The target was a type II toxin-antitoxin system RelE/ParE family toxin from the DPANN group, possibly a single domain of it.

Target sequence: MIDVVVTFDEDFAGQKYDQLKKDVKNNTSKPDKPTYSQLLDKIDQTILLLKKNPTKGNLIPRMYLNKKTFDMYQTNKIFRIELIGYWRLLYTIIGHPDHKEVMVLDFMDHDKYNKIFNYRKR

Starting minibinder sequence: MRYRKEDGYLIAEMGDYKYIVDIKTLETKVVKIDENGNVSKSYTAKLKDLSPYLQRKIRRALRRL

Here is the predicted structure of the unmutated complex.
């Protein structure tokens, strides 16, 4: 079994994950969105899934990648995996000599995802 | 990525990993730190032989020193 380490990039995902943990402690929710607790639980479940299968997500096709997405995430090899409530988690896979690293790059709702990857402008 | 310069080395940190780069030779020590502060994984490689993602992050940090 190959060893898989899951990490968070501090530029987006790490800061958002830390803030989400704080928001769960504040017990904030909105009626038309997943609660912060539901989102945190789903992210944690997804991390466990990716430790077992790093390629479980879908590679984002090259046609949706551009200079903006590369400047944000510093890679064109971006995997997408669905969370809850149409939220998406983005990650890349980094090879090391004796293990693989799943680097979580970002997570966001459907609307923000479509803005970043220009799905409606295809 | 957080980074600083120490005695001819770039010290960079990202995602529980620490990267110690000799600025002159670009020889890079990669270290993963566990929850207890212990080294759980370690190896040394030339910067050019690291994952392209890591190379880009580290070279960006080197330019900003």
């Amino acid at each position: 079994m190959i060893d898989v380490v899951v990490t968070f990039d501090e530029d987006f995902a790490g800061q958002k994950y830390d803030q989400l943990k704080k928001d769960v402690k504040n017990n904030t929710s909105k009626p038309d969105k997943p609660t912060y607790s539901q989102l945190l639980d789903k992210i944690d479940q997804t991390i466990l899934l990716l430790k077992k299968n790093p390629t479980k997500g879908n590679l984002i096709p090259r046609m949706y990648l551009n200079k903006k997405t590369f400047d944000m995430y510093q890679t064109n090899k971006i995997f997408r995996i669905e969370l809850i409530g149409y939220w998406r988690l983005l990650y890349t896979i980094i090879g090391h000599p004796d293990h693989k690293e799943v680097m979580v790059l970002d997570f966001m709702d459907h609307d923000k995802y479509n803005k970043i990857f220009n799905y409606r402008k295809r | 990525m957080r980074y600083r310069k120490e005695d001819g080395y770039l010290i960079a940190e990202m995602g529980d990993y620490k990267y110690i780069v000799d600025i002159k030779t670009l020889e890079t020590k990669v270290v993963k730190i566990d929850e207890n502060g212990n080294v759980s994984k370690s190896y040394t490689a030339k910067l050019k032989d690291l994952s392209p993602y890591l190379q880009r992050k580290i070279r960006r940090a080197l330019r900003r020193l």

Every structure and outcome here was computed, and none rests on a binding measurement.

The first round made Glu13→Asp in the binder's second strand, and predicted affinity decreased sharply. Glu13 had no lasting contact with the target, yet the variant could not be placed reliably, so no lost contact explained the result. Aspartate suits strands poorly and may have unsettled the binder's sheet.

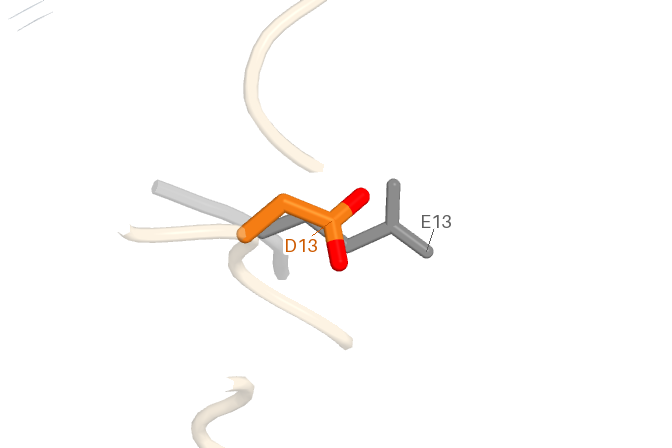
Glu13→Asp overlaid on the earlier pose with no target residue near enough to draw; close-ups show old side chains in gray, new ones in orange and target residues in blue. Here and below, any dashes link polar atoms that lie close in one sampled model; the text counts only contacts that most of the models share.

Round 2 paired Leu54→Phe with Arg60→Lys in the binder's helix, and the design was predicted to bind far worse. Leu54 had rested against the target's Ile94, while Arg60 only grazed the target's Gln74. No dependable pose emerged. The larger ring may have crowded Ile94, though the changes were not tested separately.

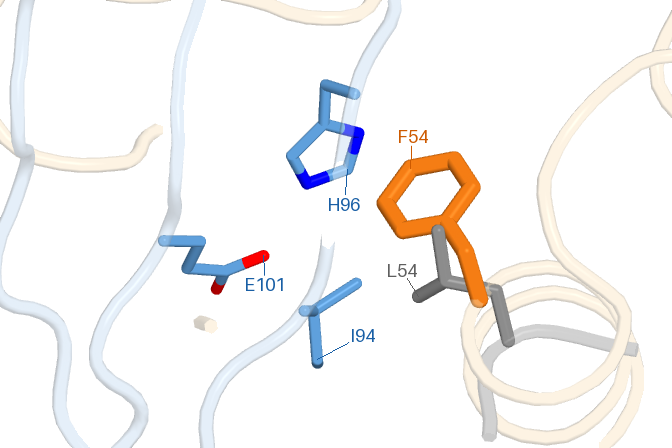
Leu54→Phe beside the target's Ile94, His96 and Glu101.

With Lys32→Leu in the fourth strand, the modelled interaction got stronger. Both side chains lay against the target's Val5, but leucine offered a wholly nonpolar surface, which probably suited valine better than a chain ending in a charge. This design became the running best.

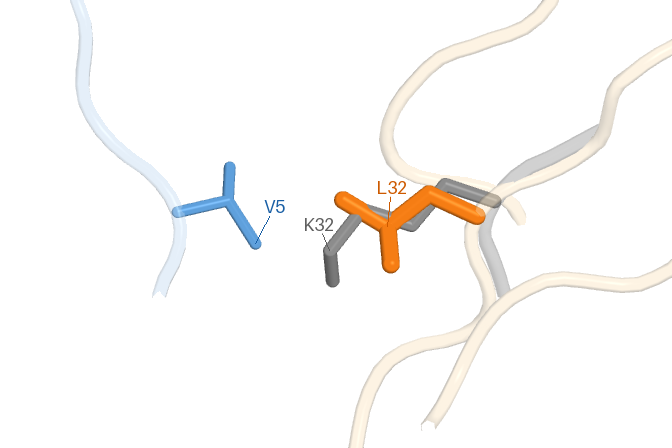
Lys32→Leu next to the target's Val5.

Round 4 combined Met14→Arg in the second strand with Tyr43→Met in the fifth, and predicted affinity fell steeply. Met14 had touched the target's Met103, and Tyr43 had lain against the target's His96 and Pro97, hydrogen-bonding to the histidine. The variant found no convincing pose. Either the charge at a nonpolar contact or the loss of tyrosine's ring and hydroxyl could have been responsible.

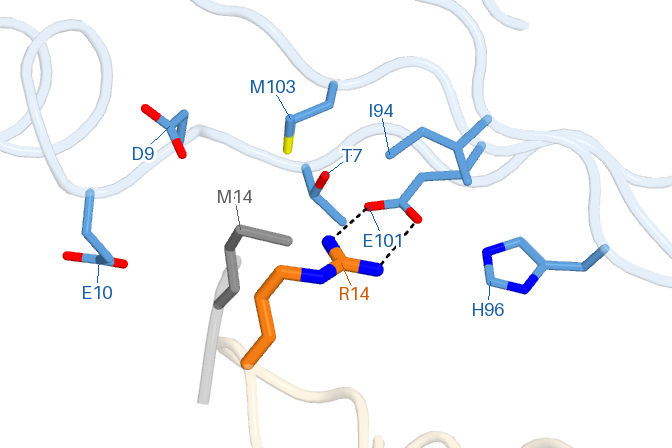
Met14→Arg among the target's Thr7, Asp9, Glu10, Ile94, His96, Glu101 and Met103.

Tyr43→Glu and Leu54→Ile came next, giving a design predicted to bind much more weakly, with no reliable placement. Glutamate could not reproduce the broad ring that had covered the target's His96 and Pro97. Isoleucine kept a nonpolar partner available for the target's Ile94, making position 43 the likelier cause.

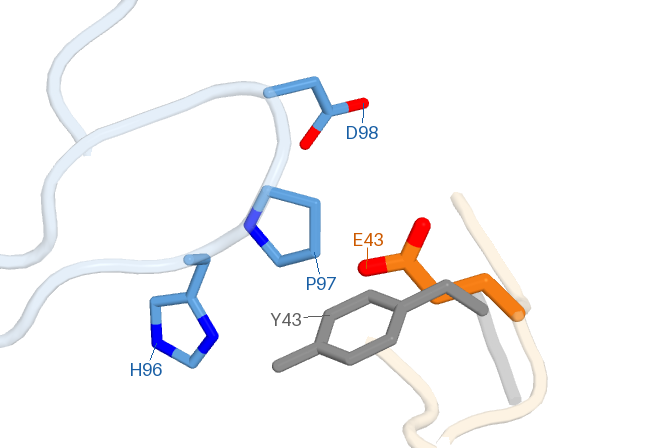
Tyr43→Glu overlaid on the earlier pose, near the target's His96, Pro97 and Asp98.

In round 6, Tyr53→Phe in the helix left predicted affinity about the same. Both rings nestled against the target's Gln74, Thr75, Ile94 and Met103. The hydroxyl had bonded to the target's Asp9 in the starting design, but that bond was already absent from the running best, so removing the group apparently cost little. The change was set aside.

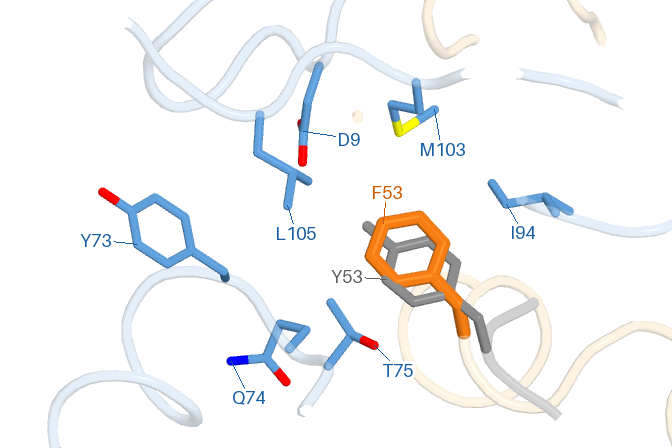
Tyr53→Phe with the target's Asp9, Tyr73, Gln74, Thr75, Ile94, Met103 and Leu105.

After Tyr17→Lys in the third strand and Tyr53→Arg in the helix, the modelled interaction got far weaker. Tyr17 had sat against the target's Thr7, His96 and Glu101 and hydrogen-bonded to its His99. Two well-seated rings became flexible, charged chains at once, which plausibly explained why no clear pose remained.

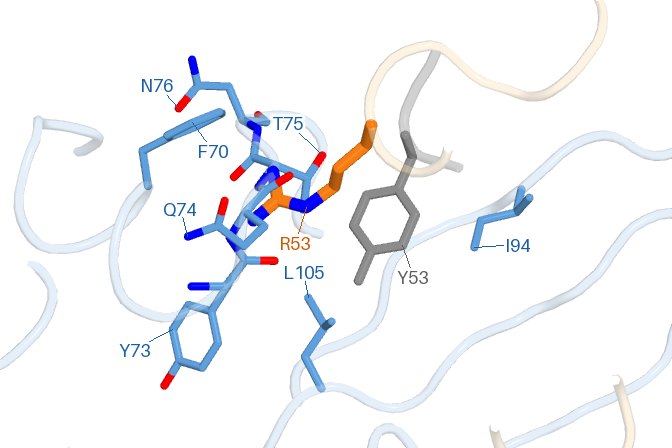
Tyr53→Arg overlaid on the earlier pose, with the target's Phe70, Tyr73, Gln74, Thr75, Asn76, Ile94 and Leu105.

Round 8 tried Glu13→His with Arg60→Ala, and the design was predicted to bind about as well as the running best, which stayed in place. In that design, Glu13 brushed the target's Glu10 and Arg60 hydrogen-bonded to its Gln74. Neither replacement kept a stable contact, so both interactions looked dispensable. The tolerance of histidine suggested that the first round's trouble was particular to aspartate.

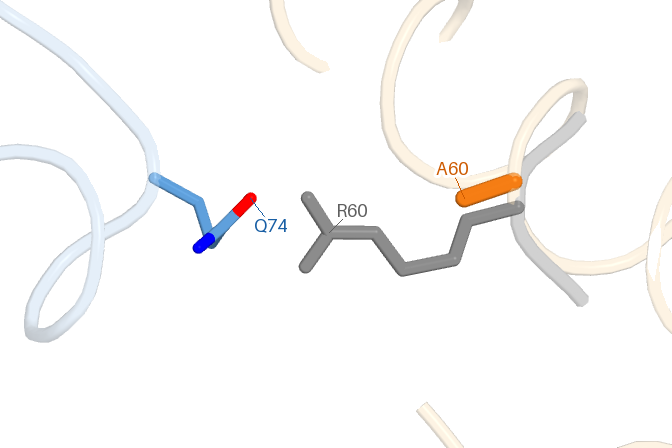
Arg60→Ala near the target's Gln74.

Lys18→Glu, in the third strand, brought a large decrease in predicted affinity and left the pose uncertain. Lys18 had made no persistent contact with the target, so contacts offered no explanation. Reversing the charge may have disturbed the strand carrying the binder's Tyr17, or been unwelcome near a target surface with several acidic residues.

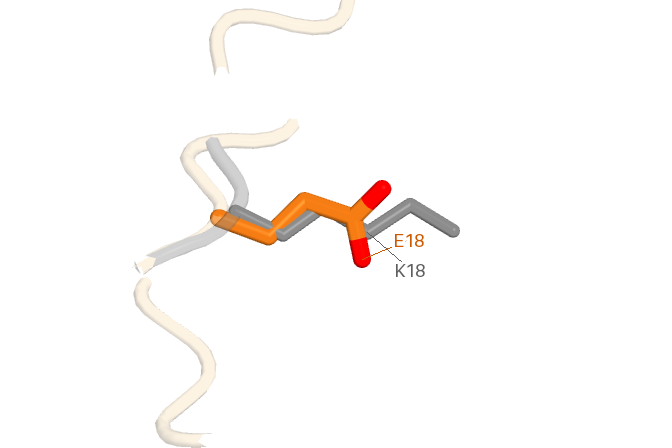
Lys18→Glu overlaid on the earlier pose, with no target residue within drawing distance.

Round 10 made Met1→Gln at the binder's N-terminus and Leu32→Phe, and the result was predicted to bind worse. Neither residue at position 1 engaged the target. Phe32 reached beyond the target's Val5 to Thr7, His96, His99 and Glu101, the territory of the binder's Tyr17, which lost its hold on both histidines. The binder's Met14 also slipped from the target's Met103 to Glu10. New polar links formed elsewhere, but the ring seemed to have displaced more useful contacts than it added.

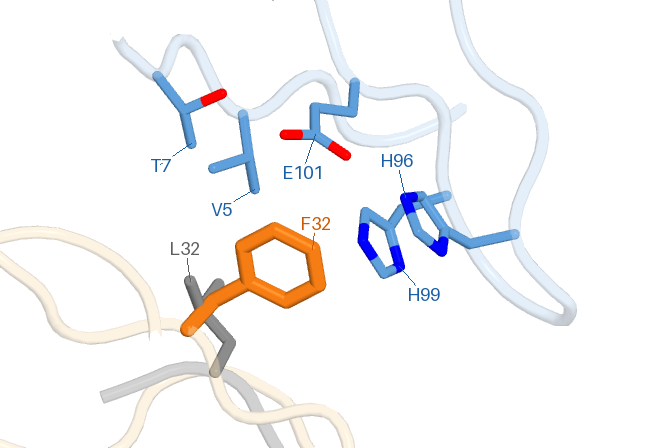
Leu32→Phe facing the target's Val5, Thr7, His96, His99 and Glu101.

When Tyr17→Phe was combined with Leu54→His, the modelled interaction got weaker. Phe17 kept the same target neighbors and added Val5, but could not hydrogen-bond to His99. His54 still met the target's Ile94, now with a polar ring. Nearby, the binder's Tyr53 lost the target's Thr75 and Ile94, and its Arg56 lost a bond to the target's Gln74 backbone. A few peripheral contacts appeared, but either change could have outweighed them.

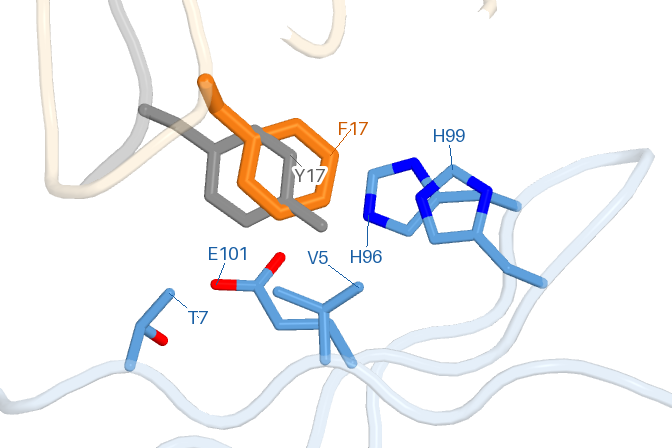
Tyr17→Phe with the target's Val5, Thr7, His96, His99 and Glu101.

Round 12 changed only Arg2→Leu in the first strand, and the design was predicted to bind far more weakly. Arg2 had formed a salt bridge with the target's Glu10, which leucine merely skimmed. The binder's Lys57 also lost touch with the target's Gln74. A positive charge appeared to be valuable beside this acidic loop.

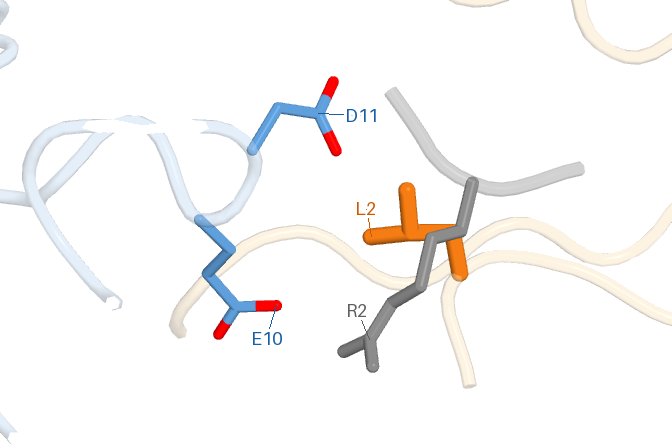
Arg2→Leu beside the target's Glu10 and Asp11.

Predicted affinity dropped greatly with Met1→Ile and Tyr17→Arg, and the binder had no trustworthy pose. Met1 had held no regular contact, so suspicion fell mainly on position 17. Although arginine could in principle pair with the target's Glu101, it probably could not replace tyrosine's fit against the target's Thr7, His96 and His99.

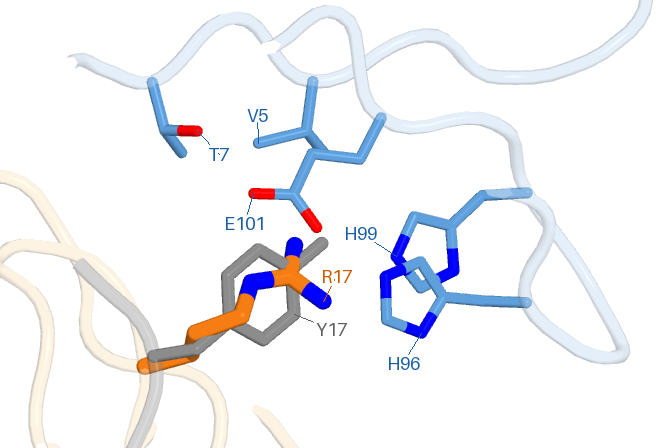
Tyr17→Arg overlaid on the earlier pose, among the target's Val5, Thr7, His96, His99 and Glu101.

Round 14 introduced Arg2→Tyr and Tyr53→Gln, and the modelled interaction became much weaker, without a settled pose. The first change removed the charge that had paired with the target's Glu10. The second put a smaller, polar amide where a ring had covered the target's Ile94 and Met103. Either might have been enough.

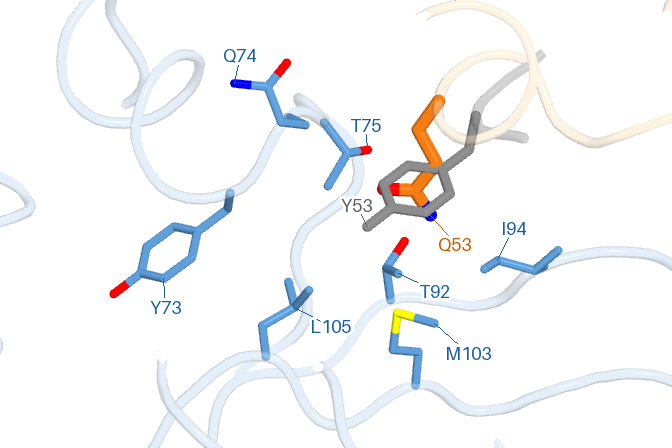
Tyr53→Gln overlaid on the earlier pose, with the target's Tyr73, Gln74, Thr75, Thr92, Ile94, Met103 and Leu105.

Leu54→Ile and Arg56→Leu, both in the helix, made no appreciable difference to predicted affinity and were not kept. Ile54 preserved the contact with the target's Ile94. Leu56 gave up arginine's hydrogen bond to the target's Gln74 backbone but lay against that residue and Phe70, perhaps compensating. The tolerance of isoleucine strengthened the case against Tyr43→Glu in round 5.

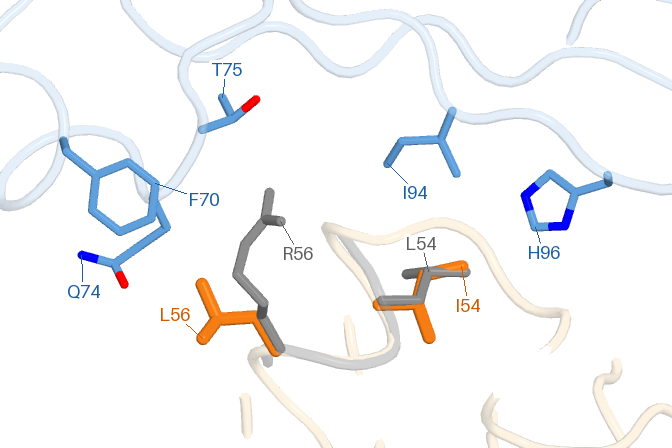
Arg56→Leu and Leu54→Ile with the target's Phe70, Gln74, Thr75, Ile94 and His96.

Round 16 joined Tyr43→Ser to Leu54→Glu, and the variant was predicted to bind much worse. It could not be positioned with any certainty. Serine was probably too short to reach the target's His96 and Pro97, and glutamate brought a charge to the contact with the target's nonpolar Ile94. Their separate effects remained unknown.

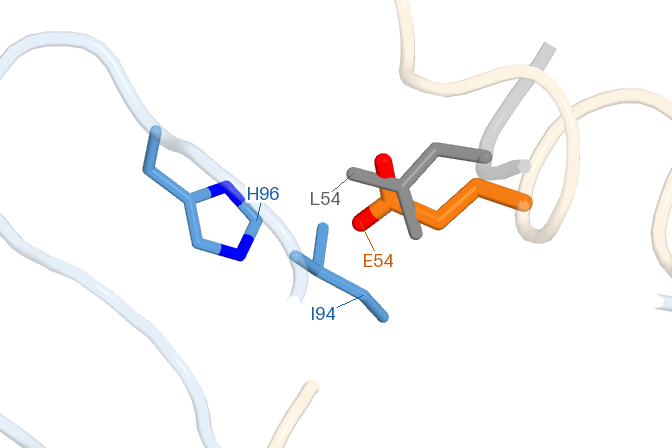
Leu54→Glu near the target's Ile94 and His96.

With Met14→Leu and Tyr53→Phe together, predicted affinity increased. Leu14 still met the target's Met103, and Phe53 retained all of tyrosine's partners, while the binder's Lys57 lost contact with the target's Gln74. Since Tyr53→Phe alone had been neutral, the gain probably came from leucine or from the pairing, with the less flexible side chain perhaps fitting Met103 more snugly. Both changes entered the running best.

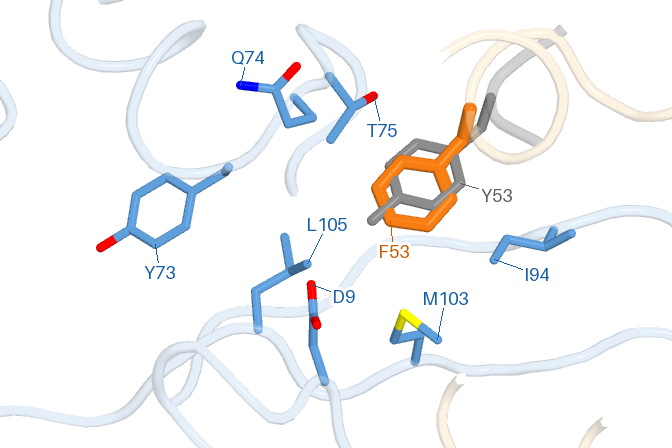
Tyr53→Phe amid the target's Asp9, Tyr73, Gln74, Thr75, Ile94, Met103 and Leu105.

Round 18 made Leu14→Phe and, in the following loop, Asp16→Ser, and the modelled interaction got considerably weaker. Phe14 kept the target's Met103 and also reached its Asp9, while Ser16, like aspartate, hardly met its Thr7. The binder's Met1 even gained a backbone bond to the target's Asp11. The contacts did not account for the decline, though an oversized ring or an altered loop might have.

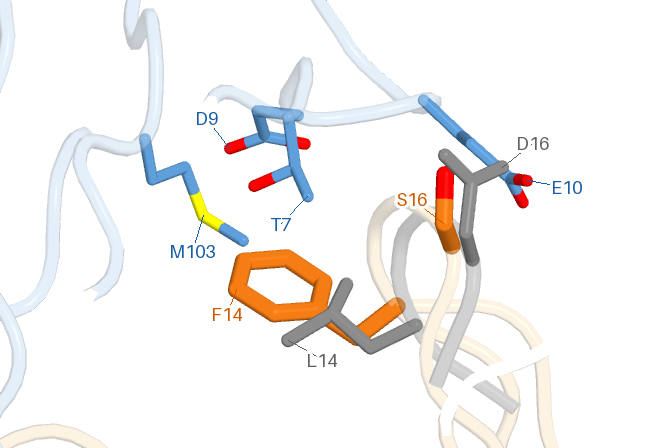
Leu14→Phe and Asp16→Ser with the target's Thr7, Asp9, Glu10 and Met103.

Asp49→Glu and Ser51→Asp, in the loop before the helix, gave a design predicted to bind more tightly. Position 49 stayed clear of the target throughout. Ser51 had only skirted the target's Ile94 and Gly95, whereas Asp51 settled against Ile94 and hydrogen-bonded to the Gly95 backbone. That bond was a plausible source of the gain, although no variant isolated it. Both changes were kept.

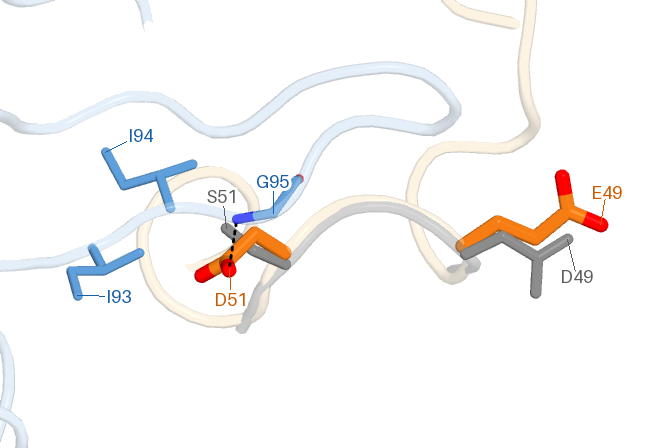
Ser51→Asp and Asp49→Glu near the target's Ile93, Ile94 and Gly95.

That design was the best overall. It carried Met14→Leu, Lys32→Leu, Asp49→Glu, Ser51→Asp and Tyr53→Phe, and was predicted to bind far better than the start, with a confidently modelled interface.

Final minibinder sequence: MRYRKEDGYLIAELGDYKYIVDIKTLETKVVLIDENGNVSKSYTAKLKELDPFLQRKIRRALRRL

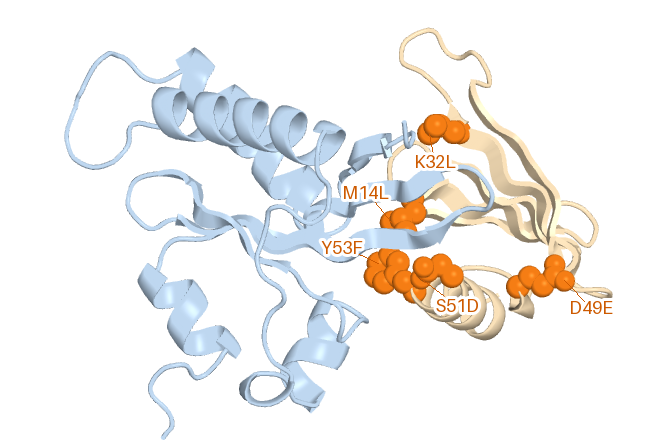
The whole final complex, with the target in pale blue, the binder in pale orange and the side chains that differ from the start as orange spheres.

For this target, the predictions favored nonpolar side chains of matching size over its exposed strands. On the binder, that meant leucine at 32 against the target's Val5, leucine at 14 against Met103, leucine or isoleucine at 54 against Ile94, and an aromatic ring at 53 spanning Gln74, Thr75, Ile94 and Met103. They also favored keeping the binder's Tyr17 and Tyr43, whose rings covered the region around the target's His96 and which hydrogen-bonded to its His99 and His96, respectively.

Around this core, the favored design had aspartate at 51 for the target's Gly95 backbone and kept the untested Lys41 paired with the target's Asp3. Arginine at 2 looked worth retaining, although its salt bridge to the target's Glu10 was not among the final design's main contacts. Binder positions 56 and 60 seemed more forgiving.

The predictions argued against phenylalanine at binder positions 14, 32 and 54, charges at its nonpolar contacts, and loss of the rings at 17, 43 and 53, though that evidence came from paired changes. They also disfavored aspartate at 13 and glutamate at 18, even though both positions lay outside the main interface.